# Fitting a minibinder to desulfoferrodoxin

How does a small helical protein grip a surface that is both oily and charged? This site on bacterial desulfoferrodoxin mixes glutamates, which prefer water, with nonpolar side chains that prefer burial, spread over strands, loops and a short stretch of helix. We follow a ranked series of variants of a 68-residue minibinder, comparing each with the reference, the best design up to that point. All structures and binding outcomes here are computed predictions, and none is measured.

The target sequence: MREQKFFRCNHCGNVITKLVDSSVPVVCCGERMEELKANTTEASVEKHLPVVEQMGNGVFTVKVGGVPHPMTADHHIAFIYVQTAGGGLVAYLADKPEATFCRCAEEPTAVYEYCNLHGLWKTEF

The starting binder: GYEDIVNFGEEILRLLERGRIMKRNALRIIKILLEYMQRRLGKDDPRVVRRTMRRLREIQRRIRRVRQ

Co-folded model of the target and the binder:
Amino acid sequence: MREQKFFRCNHCGNVITKLVDSSVPVVCCGERMEELKANTTEASVEKHLPVVEQMGNGVFTVKVGGVPHPMTADHHIAFIYVQTAGGGLVAYLADKPEATFCRCAEEPTAVYEYCNLHGLWKTEF
Amino acid sequence: GYEDIVNFGEEILRLLERGRIMKRNALRIIKILLEYMQRRLGKDDPRVVRRTMRRLREIQRRIRRVRQ
């Protein structure tokens, strides 16, 4: 299965993923972007670990943690990314630390969320 | 805190019992919580960490018993 890699500029906060990964480092703000390693930040696992909840009929919701995560300008979950064997789905979050997806043909193999303060978090299946 | 971690594990079990989460996903989450707690043994009060791990392992056993 393809592992999705995310990269961050620690100066401006840009976060990217590569659709085609040539293995050449990406430079942003004069420095190589940092590859984000999921689940490595010293922060509350119970507030960040993404959970997939089945809603029926191929619909599922990804919720961030079991305790509400802040959604303020200074501290929020920016996106949820759902990885499948052949692709990915992204939801950009505005007001809730959750998003609902419709499964097309493939089951999720992993779900990710990115917290602007506490980095990348992942649950694999 | 650690009580919140146990509460998260309990919520995962409740979701599983209500058919809202797949058993494989529930087991994966509990494993992640246990691995997180294992890393705390050298950093936090080991009595609290071990007690929390015992509570999580009990939740894990309950998850294993649920039919999916």

## F8N and N25M

Binder Phe8, in helix 1, lies against target Glu46, Leu49, Val51, Gly65 and Gly66, while binder Asn25, in helix 2, touches target Phe125. How does the variant with F8N and N25M compare with the reference in predicted affinity?

It falls short. Met25 reaches target Val51, Val52, Thr123 and Phe125, but Asn8 keeps only Glu46. Losing the ring's broad coverage is the likely cost, although the paired changes prevent a firm assignment.

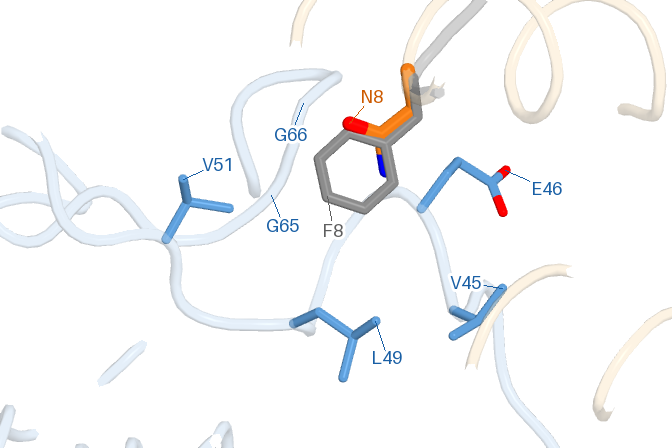
F8N near target Glu46, Leu49 and Val51, with the old side chain gray, the new one orange and target residues blue. Each close-up shows one of several predicted models, with close polar atoms joined by dashes; only those that persist from model to model count as bonds in the text.

## I21V

Ile21, in the binder loop between helices 1 and 2, only grazes target Val51 and Val52. Would I21V make predicted binding worse or better?

Neither, to any clear degree. Val21 brushes the same residues and target Glu53, so the missing methyl group probably contributes little.

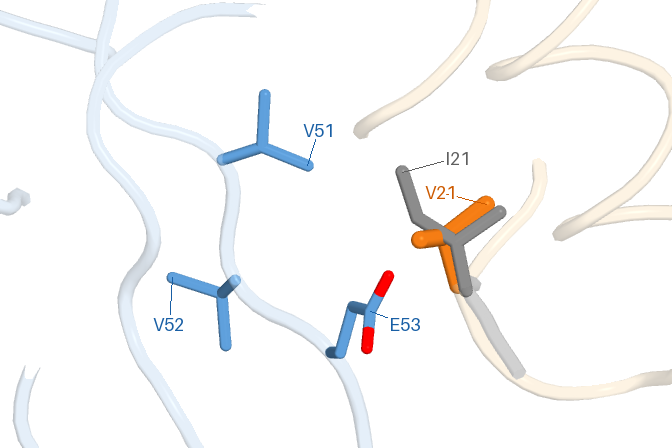
I21V beside target Val51, Val52 and Glu53.

## I5V and R20K

Ile5, in binder helix 1, rests on target Val45 and Glu46. The binder's loop residue Arg20 forms a salt bridge with target Glu53 and a backbone-to-backbone hydrogen bond with Gln54. Do I5V and R20K bring a gain in predicted affinity?

No, it is about unchanged. Val5 gives up Val45, and Lys20 keeps only the backbone bond, suggesting that the lost contacts are dispensable.

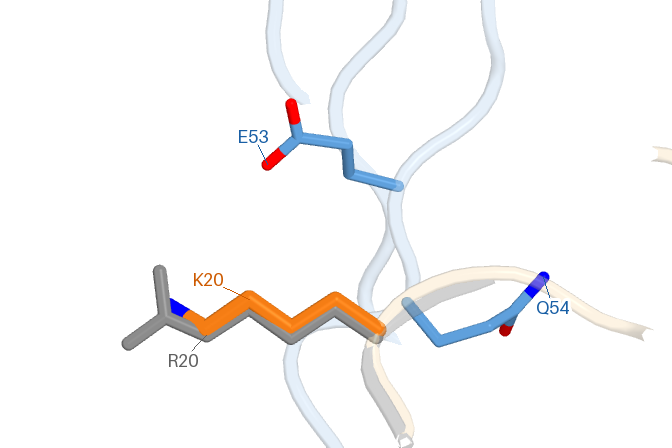
R20K beside target Glu53 and Gln54.

## N25W and I29Y

On binder helix 2, Asn25 touches target Phe125, and Ile29 covers target Leu49 and Val51. Do N25W and I29Y leave modelled binding intact?

Yes, essentially untouched. Trp25 spreads across target Val52, Gln54, Phe60, Pro108 and Phe125. Tyr29 meets target Val51, Thr123 and Phe125 and hydrogen-bonds to the Val52 backbone. Losses elsewhere may offset this: binder Ile12 leaves target Val51, and binder Arg28 loses its salt bridge to target Glu124.

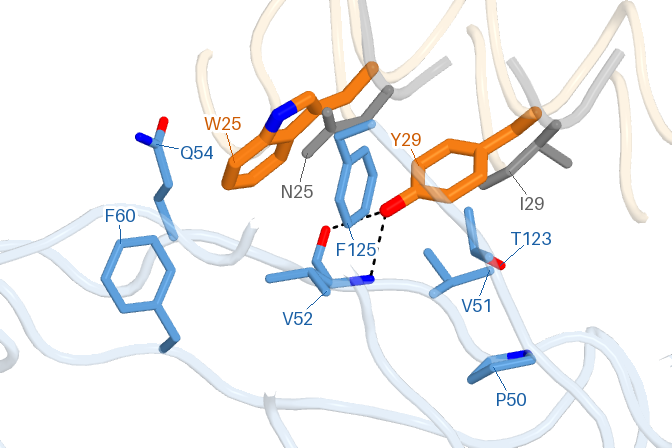
N25W and I29Y among target Val51, Val52, Gln54, Phe60, Thr123 and Phe125.

## R20P and R40I

Binder Arg20 pairs with target Glu53, and binder Arg40, in helix 2, pairs with target Glu42. Where do R20P and R40I put predicted affinity relative to the reference?

Below it. Pro20 retains the backbone bond to target Gln54, but both salt bridges vanish and Ile40 finds no lasting partner. Since the Lys20 variant tolerates losing the Glu53 bridge, proline's rigidity or the loss of Arg40 is the likelier cause.

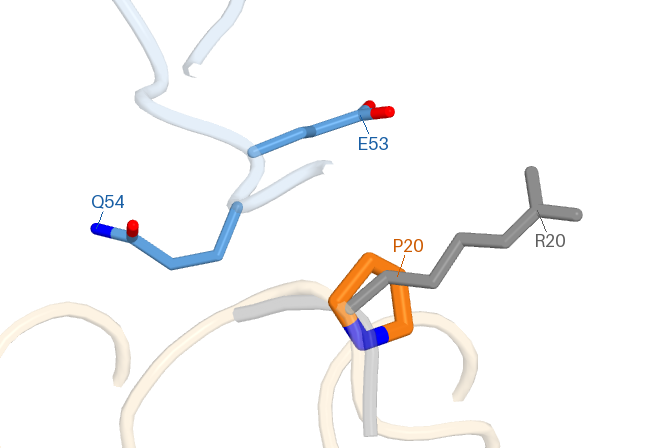
R20P beside target Glu53 and Gln54.

## L15K

Leu15, in binder helix 1, lightly brushes target Val51 and Glu53. Would we expect L15K to weaken binding or strengthen it?

Neither, by this prediction. Lys15 forms a salt bridge with Glu53, but binder Arg20 stops lying against that glutamate and binder Arg28 loses its bridge to target Glu124. Gains and losses may cancel, and the starting design remains the reference.

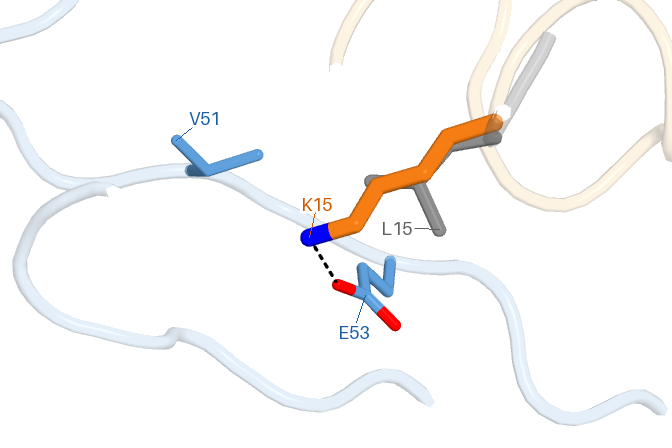
L15K beside target Val51 and Glu53.

## I21V and R28N

Binder Ile21 skims target Val51 and Val52, while Arg28, in binder helix 2, makes the salt bridge to target Glu124. Are I21V and R28N together an affinity-raising pair?

Yes, predicted affinity improves, and this variant becomes the reference. Val21 settles against target Glu53. Asn28 lies against target Thr123 and Glu124 and hydrogen-bonds to the latter's backbone, while binder Asn25 gains bonds to target Thr123 and the Val52 backbone.

Because I21V alone is neutral, R28N probably matters, by itself or together with valine. A short amide may let the helix fit the target's strands more closely than a long arginine does.

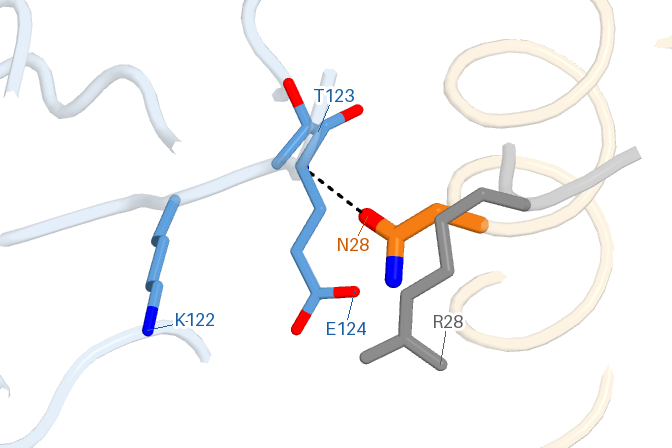
R28N beside target Lys122, Thr123 and Glu124.

## Y36D and E58R

Tyr36, in binder helix 2, leans on target Val45, whereas Glu58, in binder helix 3, has no persistent target contact. How does the variant with Y36D and E58R compare in computed affinity?

It trails the reference. Asp36 still touches Val45, and Arg58 makes no stable contact. Binder Ile5 loses target Val45, and binder Asn25 loses target Val52. A carboxylate plausibly suits this nonpolar spot on an acidic surface poorly, though an effect of E58R cannot be excluded.

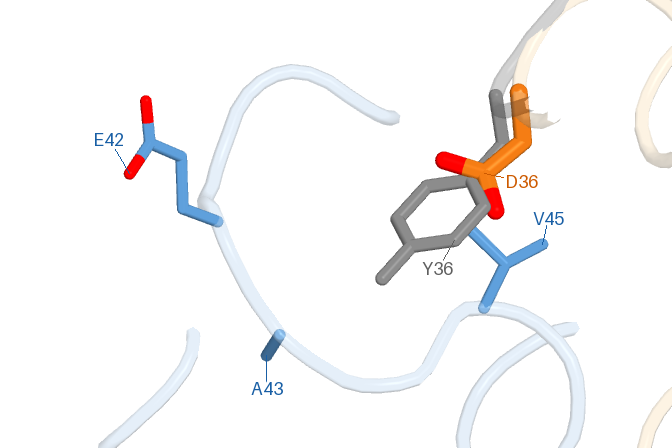
Y36D near target Glu42, Ala43 and Val45.

## F8D

Binder Phe8 spans target Glu46, Leu49, Val51, Gly65 and Gly66. Hypothetically, would F8D make binding worse or better?

Far worse, in the prediction. No reliable bound arrangement emerges, so there are no new contacts to interpret. Chemistry suggests two penalties: the nonpolar patch loses its cover, and a negative charge arrives near Glu46.

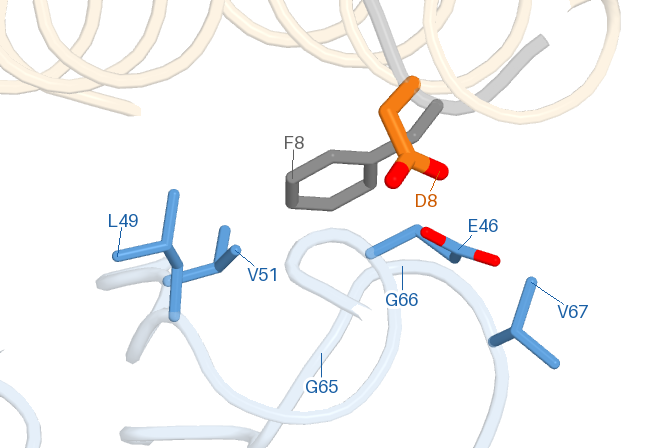
F8D with target Glu46, Leu49, Val51, Gly65 and Gly66.

## L15K with Val21 and Asn28 present

In the current reference, binder Leu15 rests against target Glu53. Is L15K a gain-of-affinity change in this setting?

Yes, modelled affinity rises, and Lys15 joins Val21 and Asn28 in the reference. It keeps the contact with Glu53 and adds a salt bridge, while binder Met22 gains contact with target Phe125. The same change is neutral in the starting design, where other contacts are lost in exchange. Here none is lost, which may explain the difference.

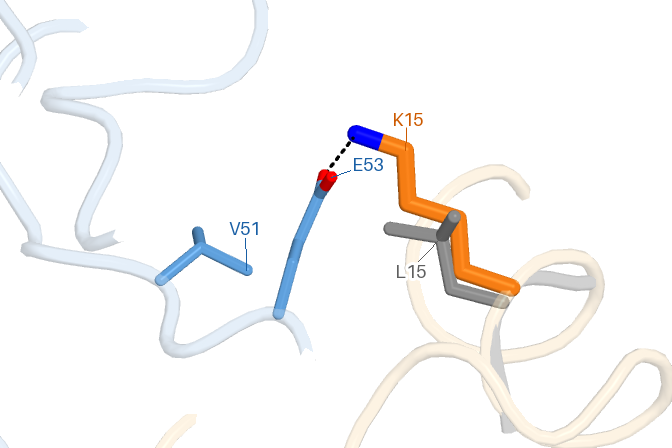
L15K with target Val51 and Glu53.

## K15H

Binder Lys15 now lies along target Glu53 and pairs with its charge. Does K15H leave binding intact?

No, predicted binding is severely impaired. His15 scarcely reaches Glu53. Binder Met22 and Asn25 lose target Phe125 and Val52, respectively, although binder Tyr36 gains a bond to the target's Ala43 backbone. Histidine is shorter and mostly uncharged at neutral pH, so it probably cannot replace lysine's reach and charge.

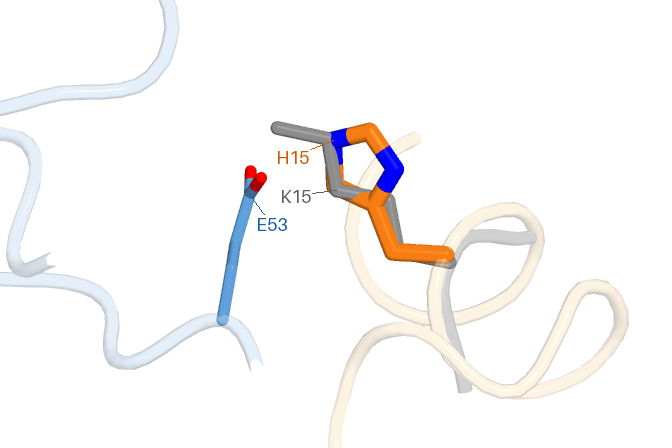
K15H beside target Glu53.

## I32M

Ile32, in binder helix 2, sits on target Leu49. How does I32M stand against the reference in predicted affinity?

It falls far short. Met32 keeps Leu49 and adds target Asn39 and Thr123, yet binder Met22 and Asn25 again lose their respective contacts with target Phe125 and Val52. The longer, unbranched chain may seat the helix differently, but the contacts do not readily explain so large a drop.

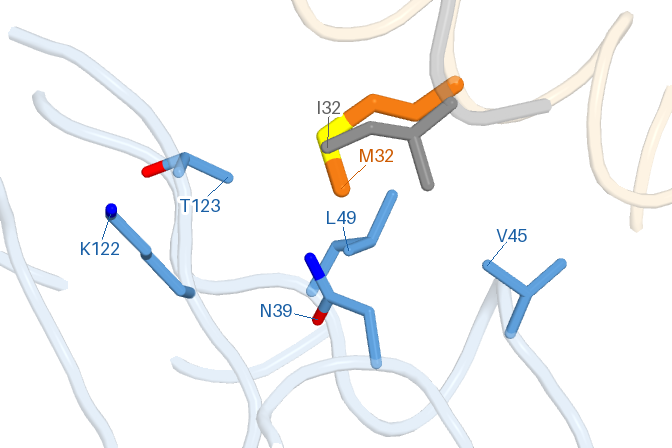
I32M among target Asn39, Leu49 and Thr123.

## F8N and N25F

Binder Phe8 covers target Glu46, Leu49, Val51 and Gly66. Binder Asn25 hydrogen-bonds to target Thr123 and the backbones of Val52 and Glu124. Would F8N with N25F be expected to help binding or hurt it?

The prediction is that they hurt it badly. Asn8 holds only Glu46, now with a bond to its backbone. Phe25 touches target Val51, Val52 and Thr123 but lacks asparagine's hydrogen bonds. Both F8N variants fare poorly, which points toward position 8 without isolating it.

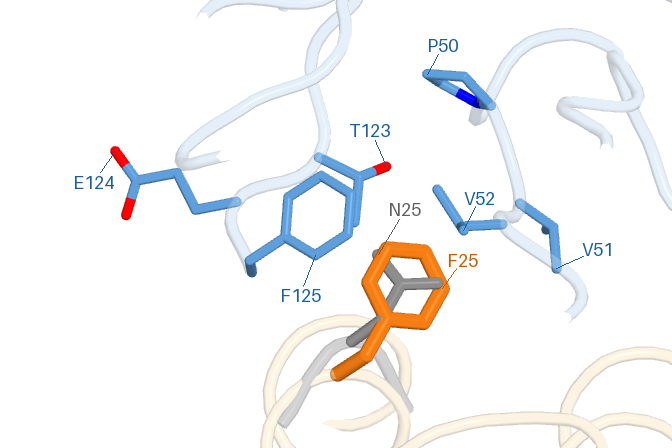
N25F among target Val51, Val52, Thr123 and Glu124.

## R20E

In this reference, binder Arg20 holds the target only through its backbone bond to Gln54. Does the charge reversal R20E raise affinity?

No, computed affinity stays about level. Glu20 makes the same bond, and a contact through the main chain presumably depends little on side-chain charge.

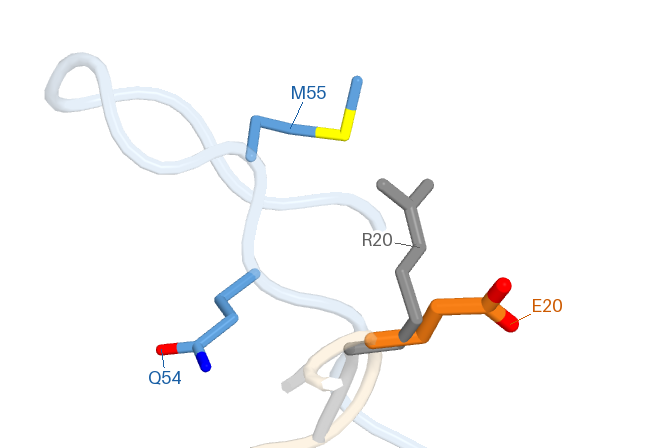
R20E beside target Gln54 and Met55.

## F8Q

The ring of binder Phe8 lies over target Glu46, Leu49, Val51 and Gly66. Does binding come through F8Q intact?

No, it is predicted to weaken greatly. Of those partners, Gln8 keeps only Gly66. Glutamine is neutral, so this single change suggests that losing the nonpolar ring is costly even without charge repulsion.

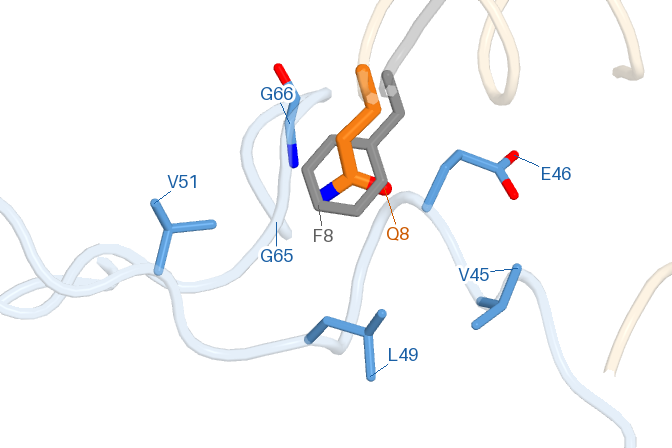
F8Q near target Glu46, Leu49, Val51 and Gly66.

## F8L

F8L offers the same four target partners of binder Phe8 an aliphatic side chain. How does this variant compare with the reference in modelled affinity?

It lands far below. Leu8 only skims target Glu46, Val51 and Gly66, and binder Met22 loses target Gln54 and Phe125. Hydrophobicity alone appears insufficient, and the patch seems to need the ring's size and flat face.

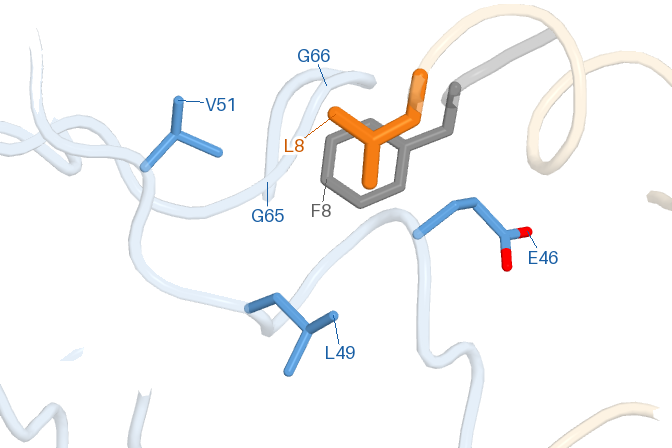
F8L near target Glu46, Leu49, Val51 and Gly66.

## I32A and R39G

Along binder helix 2, Ile32 contacts target Leu49 and Arg39 just brushes target Asn39. Would I32A with R39G make predicted binding worse or better?

Worse. Ala32 still touches Leu49, Gly39 has no stable partner, and binder Asn25 trades its bonds to target Val52 and Thr123 for one to Gln54. Alanine may fill the space too sparsely, or glycine may loosen the helix. This pair cannot distinguish the two.

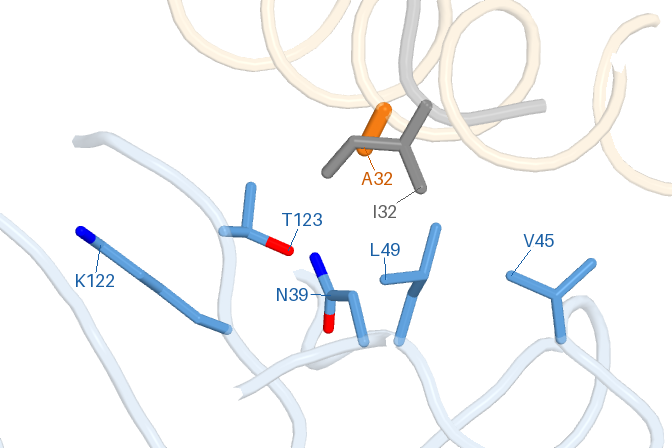
I32A near target Asn39, Val45 and Leu49.

## D4N and N25S

Asp4, in binder helix 1, sits against the like-charged target Glu46. Binder Asn25 bonds to target Val52, Thr123 and Glu124. Do D4N and N25S yield a gain in affinity?

No, predicted affinity is about the same. Asn4 keeps the contact without the repulsion, while Ser25 merely grazes target Glu124 and Phe125. Either charge relief balances the lost hydrogen bonds, or neither matters much.

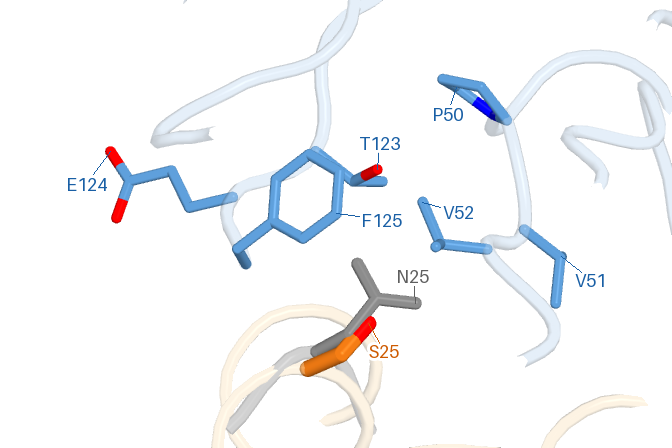
N25S near target Val52, Thr123, Glu124 and Phe125.

## What this target asks of a binder

The best design of the series carries L15K, I21V and R28N. It is predicted to bind far better than the start, with a confidently modelled interface.

Its sequence: GYEDIVNFGEEILRKLERGRVMKRNALNIIKILLEYMQRRLGKDDPRVVRRTMRRLREIQRRIRRVRQ

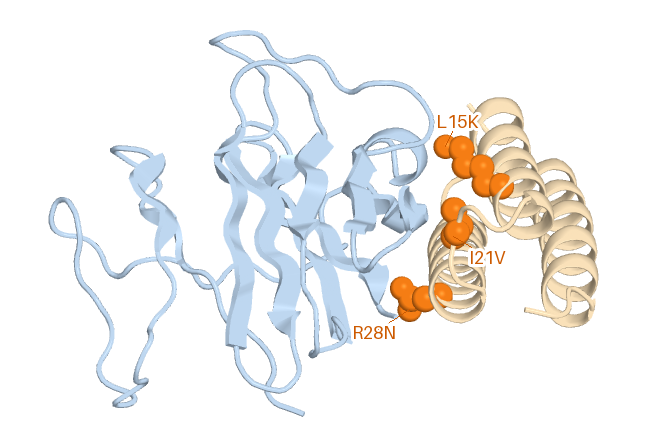
The final complex, with the target pale blue, the binder pale orange and the side chains changed by L15K, I21V and R28N as orange spheres.

The predictions most consistently favor phenylalanine at binder position 8, over target Glu46, Leu49, Val51 and Gly66. They also favor isoleucine at 32, against target Leu49. Binder Ile5, Ile12, Ile29, Leu33 and Tyr36 complete the nonpolar face around target Val45 and Val51, though none is tested alone.

Among the polar contacts, they favor asparagine at 28, alongside Val21, to bond with the target's Glu124 backbone, and in that setting lysine at 15 to pair with target Glu53. Binder position 20 accepts either charge while keeping its backbone bond, and position 25 tolerates both small and large residues in certain pairs.

The predictions argue against aspartate, glutamine or even leucine at 8, histidine at 15 and methionine at 32. With less certainty, because the changes come in pairs, they discourage asparagine at 8, proline at 20, alanine at 32, aspartate at 36, glycine at 39 and loss of the salt bridge between binder Arg40 and target Glu42. On this surface, they favor a side chain of suitable shape and charge over one that simply touches more residues.